Q: The target is an archaeal RidA family protein, and the binder is an antibody Fv. Which surface does it cover?

Target: MKGIPELPNHPKPVGPYSHCVVANGLVFISGQAPLRPGAKSGEWAAADIGGQTRQCLRNIQSILEELDLGLRSVVRTTVLLSDPGDFAAMNEAYREFFPEEPPARSTVRLGLELPGLRVSIDAIAVYEPQTEE

Starting design: VH: QVQLVQSGAEVKKPGASVKVSCKASGYTGIRLRINWMRQAPGQGLEWMGWIKRLGGPTKYADKFQGRVTFTLDTSISTAYMELSRLRSDDTAVYYCARAIGRFSLTIGYWGQGTLVTVSS VL: DVVMTQSPLSLPVTLGQPASISCRSSQSVLSEDGINYLHWYLQKPGQSPQLLIYKASDRASGVPDRFSGSGSGTDFTLKISRVEAEDVGVYYCMQNLHHPYTFGQGTKLEIK

Predicted complex (target, then binder):
């Protein structure tokens, strides 16, 4: 059984997907662009890869906090990079958010090319199921 | 079934405090918020704030900030609202309420209400 | 604070006739997630409020289909296609997008 949490501070999806789905004790979080809350597409939080990586991870953290979870619950991430040359700098920013027991990860090429967009990050977290009704 | 059972009516003097309990039965979700509302006699509904069941942040309406405290006792599935420095215009029925489901913010299950009367 | 303004405040209705209640918010309650955080409650005499319609147009469990909600942004309507005796009470609209959450003044529905 799947649930879709209400996230009033996140934009409506621009296509046929949910930003967050909870099922079978897991939280599936769609790729987060490096947008501050309320920002429009193209208004990336920073020009550099470090700032963009931090904002993607803050957005994931914010979604998890609506579920009373934190980044320690994350078991998997996928980091999508526009430029493979950003790998080392992305890792420096990423490490700040996962200093201990980091999740499993794939790092892949971001094929969706938008001006100035350098990174998108998705996540899977553990969510303890509770029975309602 | 979901059921919210509140403590009984109370009569208080101005300047006192009141603590209203709200016991939740049935299943609860990790996103469960307990909202508190009140309704003065013959008047409309007024939201006082919410508390997250699992120790997340509390939110108080500015009007009540500094006079109201929400607490939880998770061992007995009971939320509490304490209102201090009572005035006669705090006379009201106080309600607790929760969301219709663990992934919704929609308030759908209300307790039976607790009449608090503040009189000299 | 978002002010929720209901019209009318008193609504006498002949049994079996339609009824319509308006709710207007001073700020949009349509969030960026595409949801209208606007809900309708009925408080029957001597009872707690009960949810009728949520997110502008979704009927709550057990609510008859003669109740419907519509609208978006700042203007919302609750309709009862045929009023029945058990529909008597005070109807409230409520928003929970903006802090603090706020209710309309209430519309008292009575049978003539």

A: It covers the target's N-terminal loop, a nearby hydrophobic patch and the acidic end of a helix. Every structure and outcome here is predicted, with no input from binding measurements. Numbering is sequential along each chain. Binder residues carry VH or VL, and all others belong to the target.

Q: VH Ser104 hydrogen-bonds to Glu6. Where does VH p.Ser104Gly land relative to the start?

A: Far below it, with no reliable pose predicted. Glycine removes the hydroxyl and may loosen CDR-H3. The start remains the parent sequence, the best so far, on which the next round builds.

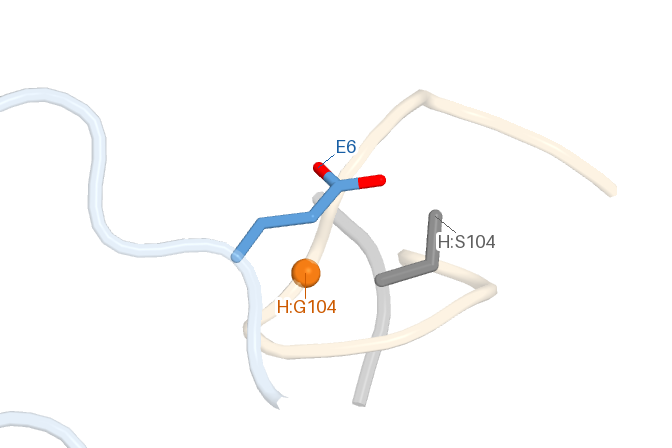
VH p.Ser104Gly overlaid on the parent pose near Glu6, with the old side chain gray, the new residue orange and the target blue. These views use one predicted model apiece and draw its polar contacts as dashes; the description keeps to bonds found in a majority of the models.

Q: VL Ser31 rests against Pro8 and hydrogen-bonds to its backbone. What does VL p.Ser31Ala do to affinity?

A: It raises predicted affinity, and this becomes the parent sequence. Alanine keeps the packing without the hydrogen bond. VL Glu32 switches its backbone bond from Lys12 to Pro8, and VH Arg33 gains a salt bridge to Asp68. A small nonpolar group probably suits the proline ring.

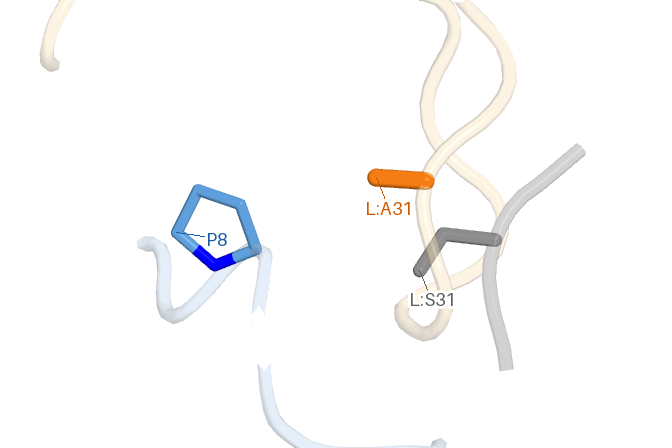
VL p.Ser31Ala beside Pro8.

Q: VH Ser104 now only grazes Glu6, while VL Tyr37 lies against Glu6 and Pro8. Predict the consequence of VH p.Ser104His + VL p.Tyr37Asn for target engagement.

A: Probably much weaker engagement, and no dependable pose emerges. Losing the aromatic ring or crowding CDR-H3 could be responsible, but this round cannot separate them.

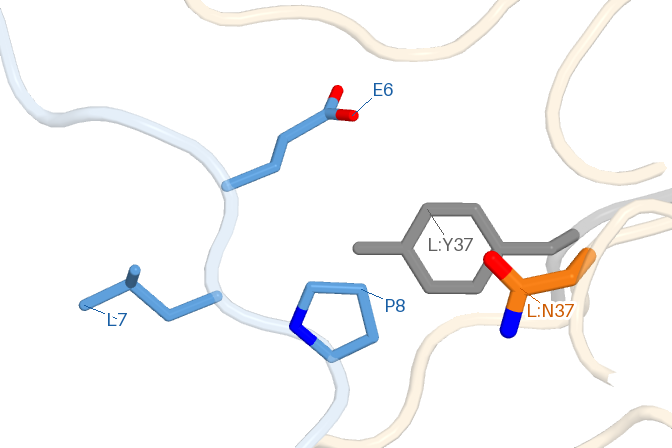
VL p.Tyr37Asn overlaid on the parent pose near Glu6, Leu7 and Pro8.

Q: VH Lys52 forms a salt bridge with Asp68, and VH Arg102 brushes Met1. Is VH p.Lys52Val + VH p.Arg102Lys harmful or helpful to the complex?

A: Helpful in the prediction, and both are carried forward. VH Val52 still touches Asp68, now joined by VH Arg31 and VH Pro57, while VH Lys102 makes no lasting contact. The compact valine may let its neighbours close around Asp68.

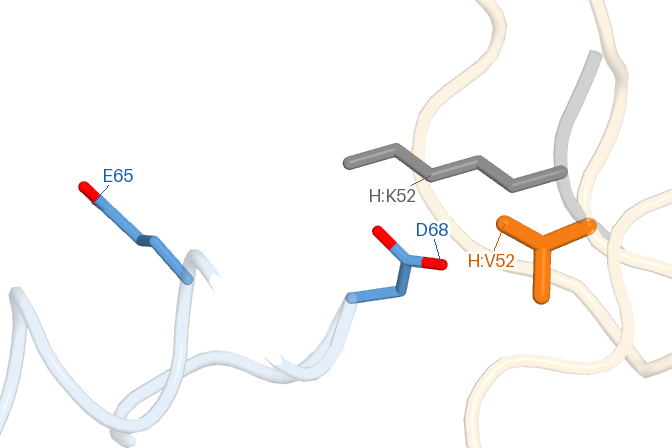
VH p.Lys52Val near Glu65 and Asp68.

Q: With VH Val52 against Asp68, where does the reversal, VH p.Val52Lys, land relative to the parent sequence?

A: Below it, as modelled. The salt bridge returns, but VH Arg31 and VH Pro57 lose their packing against Asp68. This round isolates valine's contribution and suggests that close fit outweighs another charge pair here.

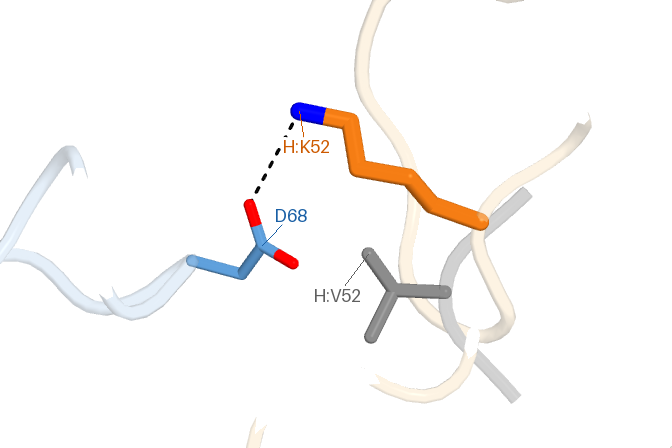
VH p.Val52Lys beside Asp68.

Q: VH Arg31 hydrogen-bonds to the backbones of Glu6 and Glu66 and contacts Leu67 and Asp68. VH Ser104 skims Glu6. Tell me what VH p.Arg31Gly + VH p.Ser104Thr does to affinity.

A: It lowers predicted affinity. VH Thr104 hydrogen-bonds to Glu6, but VH Gly31 hardly reaches Leu67 and Asp68. Losing arginine's link between loop and helix is a plausible cause, though neither mutation is tested alone.

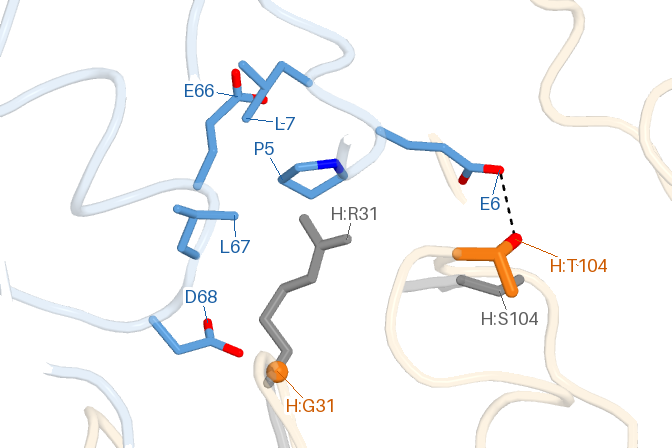
VH p.Arg31Gly + VH p.Ser104Thr with Pro5 to Leu7 and Glu66 to Asp68.

Q: VH Lys102 has no stable partner. VL Glu32 bonds backbone to backbone with Pro8 and touches Asn9, His10 and Pro11. Predict the consequence of VH p.Lys102Pro + VL p.Glu32Leu for engagement.

A: Probably stronger engagement, and both enter the parent sequence. VH Pro102 meets Met1, and VH Phe103 adds contacts with Met1 and Lys2. VL Leu32 keeps the backbone bond and lies against Asn9 and Pro11. Proline may stiffen CDR-H3 while leucine suits the Pro11 ring, but their shares are unknown.

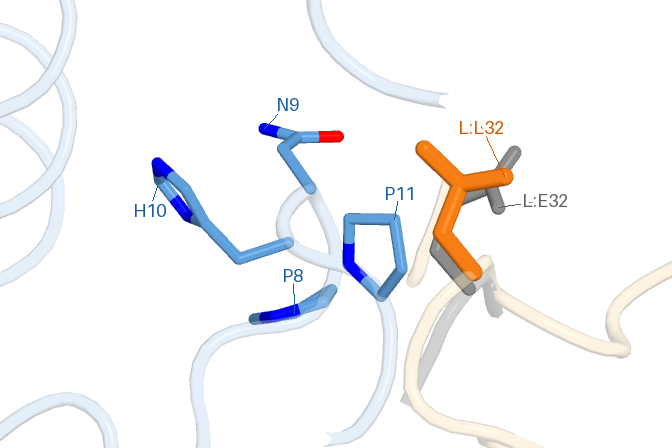
VL p.Glu32Leu beside Pro8, Asn9, His10 and Pro11.

Q: VH Arg31 links Glu6 and Glu66, while VH Arg53 holds Gln130 through packing and a backbone hydrogen bond. Is VH p.Arg31Glu + VH p.Arg53Leu harmful or helpful?

A: Very harmful, by prediction. The binder shifts, leaving VH Glu31 against Tyr127 and VH Leu53 without a steady partner. The acidic surface may repel glutamate, although leucine could also contribute.

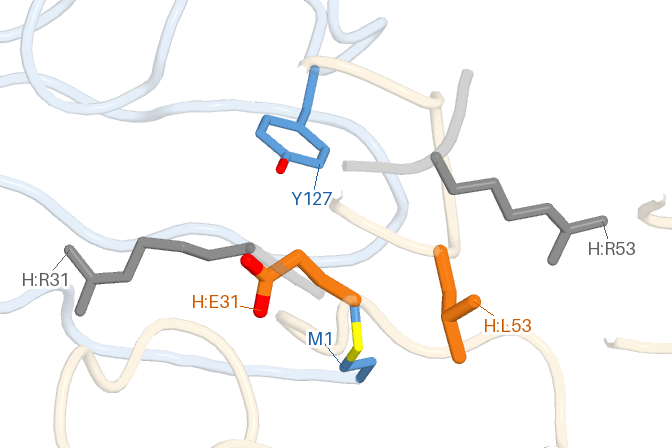
VH p.Arg31Glu + VH p.Arg53Leu with Met1 and Tyr127, the parent overlaid on the new pose.

Q: VH Ile30 sits against Val22, Leu67 and Tyr127. VH Leu105 touches Pro8 and makes a backbone hydrogen bond to Glu6. Where does VH p.Ile30Val + VH p.Leu105Ile land?

A: Below the parent sequence in the prediction. VH Val30 keeps the same partners, while VH Ile105 retains the bond but loses Pro8. Side-chain shape seems to matter, though either mutation could carry the cost.

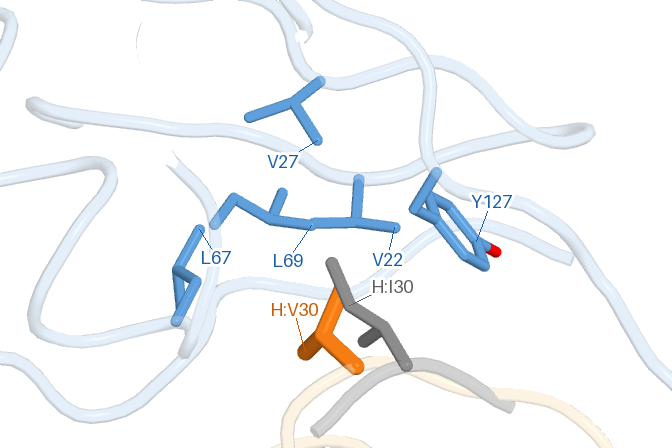
VH p.Ile30Val among Val22, Val27, Leu67, Leu69 and Tyr127.

Q: VL Ala31 rests on Pro8. What does VL p.Ala31Leu do to affinity?

A: It lowers predicted affinity sharply. Leucine still touches Pro8, but VH loses hydrogen bonds to Glu66 and Gln130. Extra bulk here may push the other chain out of position.

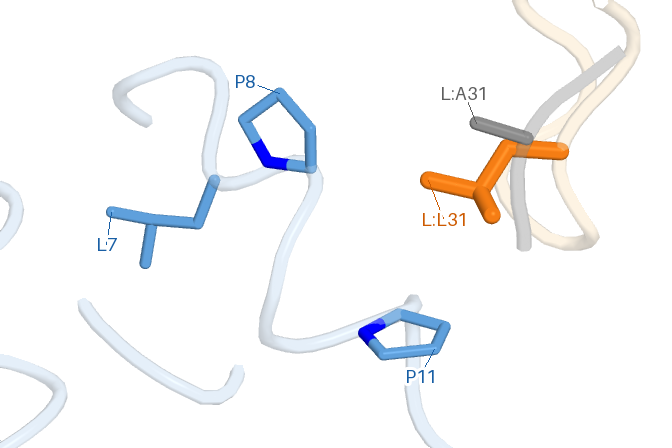
VL p.Ala31Leu near Leu7, Pro8 and Pro11, the parent overlaid on the new pose.

Q: VH Arg53 contacts Gln130. Predict the consequence of VH p.Arg53Gly for engagement.

A: Probably weaker engagement. Glycine makes no lasting contact, the binder moves, and VH Ile30 leaves its hydrophobic patch. A side chain here may help steady CDR-H2.

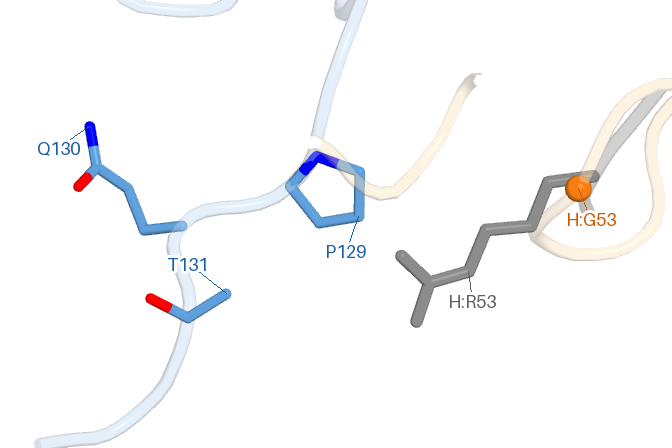
VH p.Arg53Gly near Pro129, Gln130 and Thr131.

Q: Returning to VL Ala31 against Pro8, is VL p.Ala31Met harmful or helpful?

A: Harmful, as modelled. Methionine keeps the Pro8 contact and VL Asp33 gains a backbone bond there, so the contacts do not explain the drop. It does fit a preference for a small residue, with flexible methionine costing less than leucine.

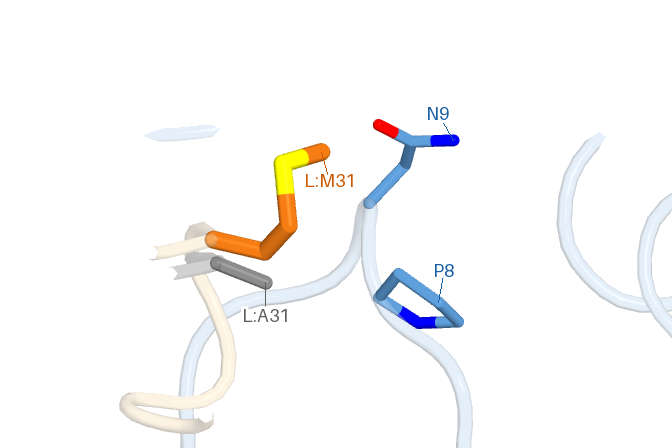
VL p.Ala31Met beside Pro8 and Asn9.

Q: VH Arg33 lies against Asp68 and forms a salt bridge with it. Where does VH p.Arg33Tyr land?

A: Far below the parent sequence, by prediction. Tyrosine finds no stable partner, and the pose changes, pulling VH Ile30 off its patch. This charge pair probably helps anchor the binder.

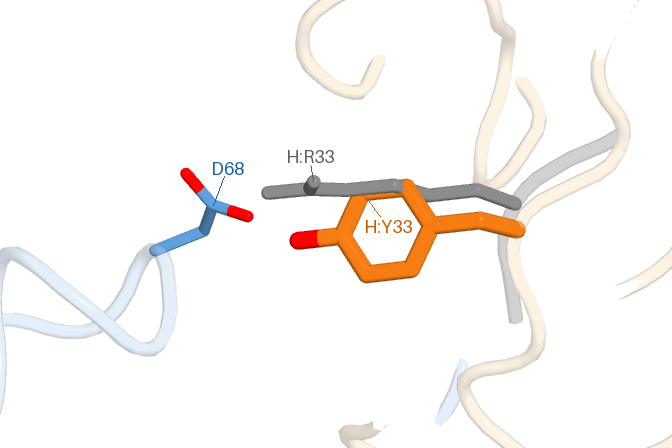
VH p.Arg33Tyr with Asp68, the parent overlaid on the new pose.

Q: Given that VH Arg53 holds Gln130, tell me what VH p.Arg53His does to affinity.

A: It leaves predicted affinity about unchanged, and the parent sequence stays. Histidine only grazes Gln130, so arginine's particular contacts appear dispensable. It may preserve a loop shape that glycine does not.

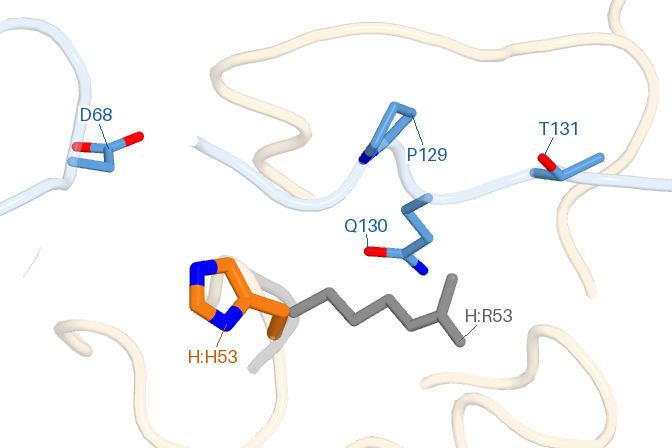
VH p.Arg53His near Asp68, Pro129, Gln130 and Thr131.

Q: VH Val52 touches Asp68. Predict the consequence of VH p.Val52Tyr for engagement.

A: Probably much weaker engagement. Tyrosine still meets Asp68, but VH Arg53 loses Gln130 and VH Leu54 loses Glu128. Like lysine, the larger residue seems to displace its neighbours.

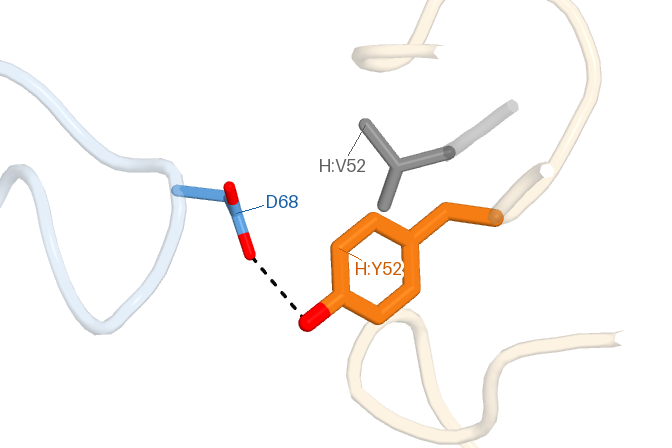
VH p.Val52Tyr beside Asp68.

Q: VH Pro102 touches Met1. VH Phe103 covers Met1 through Pro5 plus Val22, and pairs its backbone with that of Glu6. Is VH p.Pro102Ala + VH p.Phe103Asp harmful or helpful?

A: It is predicted to be very harmful, and the binder cannot be placed reliably. Putting a charge in a largely nonpolar site is the likelier cause, but losing proline may add to it.

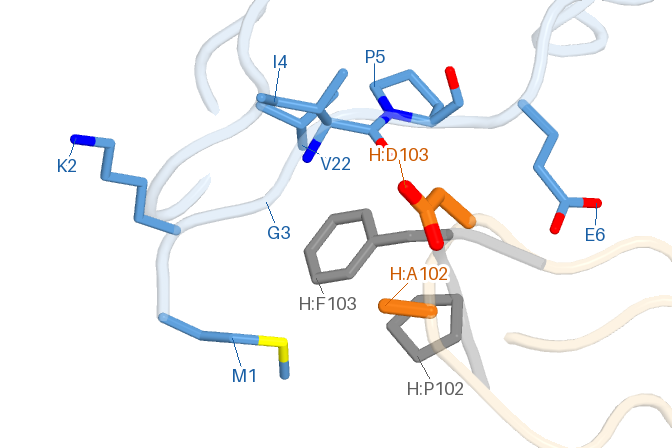
VH p.Pro102Ala + VH p.Phe103Asp overlaid on the parent pose, with Met1 through Glu6 and Val22.

Q: VH Arg31 bridges the backbones of Glu6 and Glu66. Where does VH p.Arg31Asp land?

A: Far below the parent sequence in the prediction. The binder shifts, aspartate merely brushes Tyr127, and VH Ile30 loses its packing. A short acid cannot donate arginine's hydrogen bonds and is probably repelled here, consistent with the glycine and glutamate rounds.

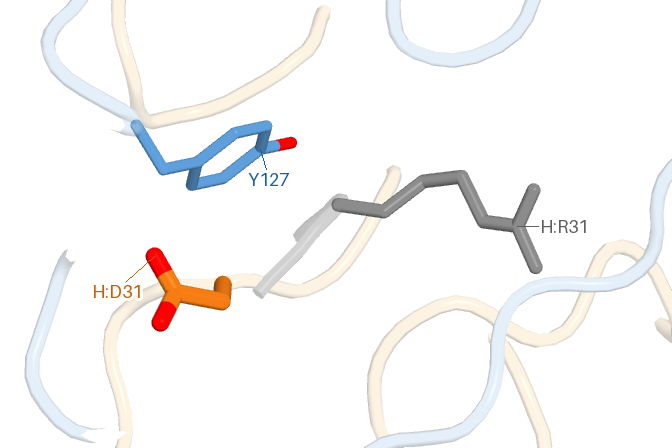
VH p.Arg31Asp with Tyr127, the parent overlaid on the new pose.

Q: Which design ranks highest overall?

A: The one carrying VH p.Lys52Val + VH p.Arg102Pro + VL p.Ser31Ala + VL p.Glu32Leu. It ranks far above the start, with a confidently predicted interface.

Final design: VH: QVQLVQSGAEVKKPGASVKVSCKASGYTGIRLRINWMRQAPGQGLEWMGWIVRLGGPTKYADKFQGRVTFTLDTSISTAYMELSRLRSDDTAVYYCARAIGPFSLTIGYWGQGTLVTVSS VL: DVVMTQSPLSLPVTLGQPASISCRSSQSVLALDGINYLHWYLQKPGQSPQLLIYKASDRASGVPDRFSGSGSGTDFTLKISRVEAEDVGVYYCMQNLHHPYTFGQGTKLEIK

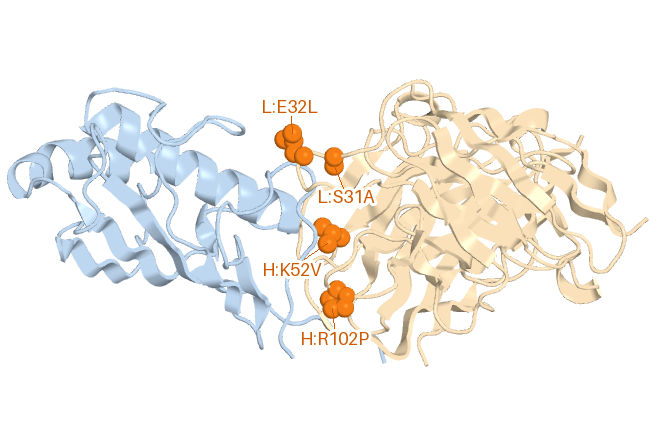
The final complex, with the target pale blue, the binder pale orange and side chains that differ from the start as orange spheres.

Q: What does this target want from a binder?

A: At the acidic helix end, the predictions favor VH Arg31 for backbone hydrogen bonds, VH Arg33 for the Asp68 salt bridge, and compact VH Val52 beside them. VH position 53 accepts arginine or histidine.

Across the N-terminal loop and hydrophobic patch, they favor tiny VL Ala31 against Pro8. They also favor aromatic VH Phe103 and VL Tyr37, and nonpolar VH Ile30, VH Pro102, VH Leu105 and VL Leu32, although the evidence for these comes from paired mutations.

They disfavor acids at VH position 31, bulk at VH position 52 or VL position 31, and glycine at VH positions 53 and 104. An added hydrogen bond or salt bridge is not expected to help if it costs the surrounding fit.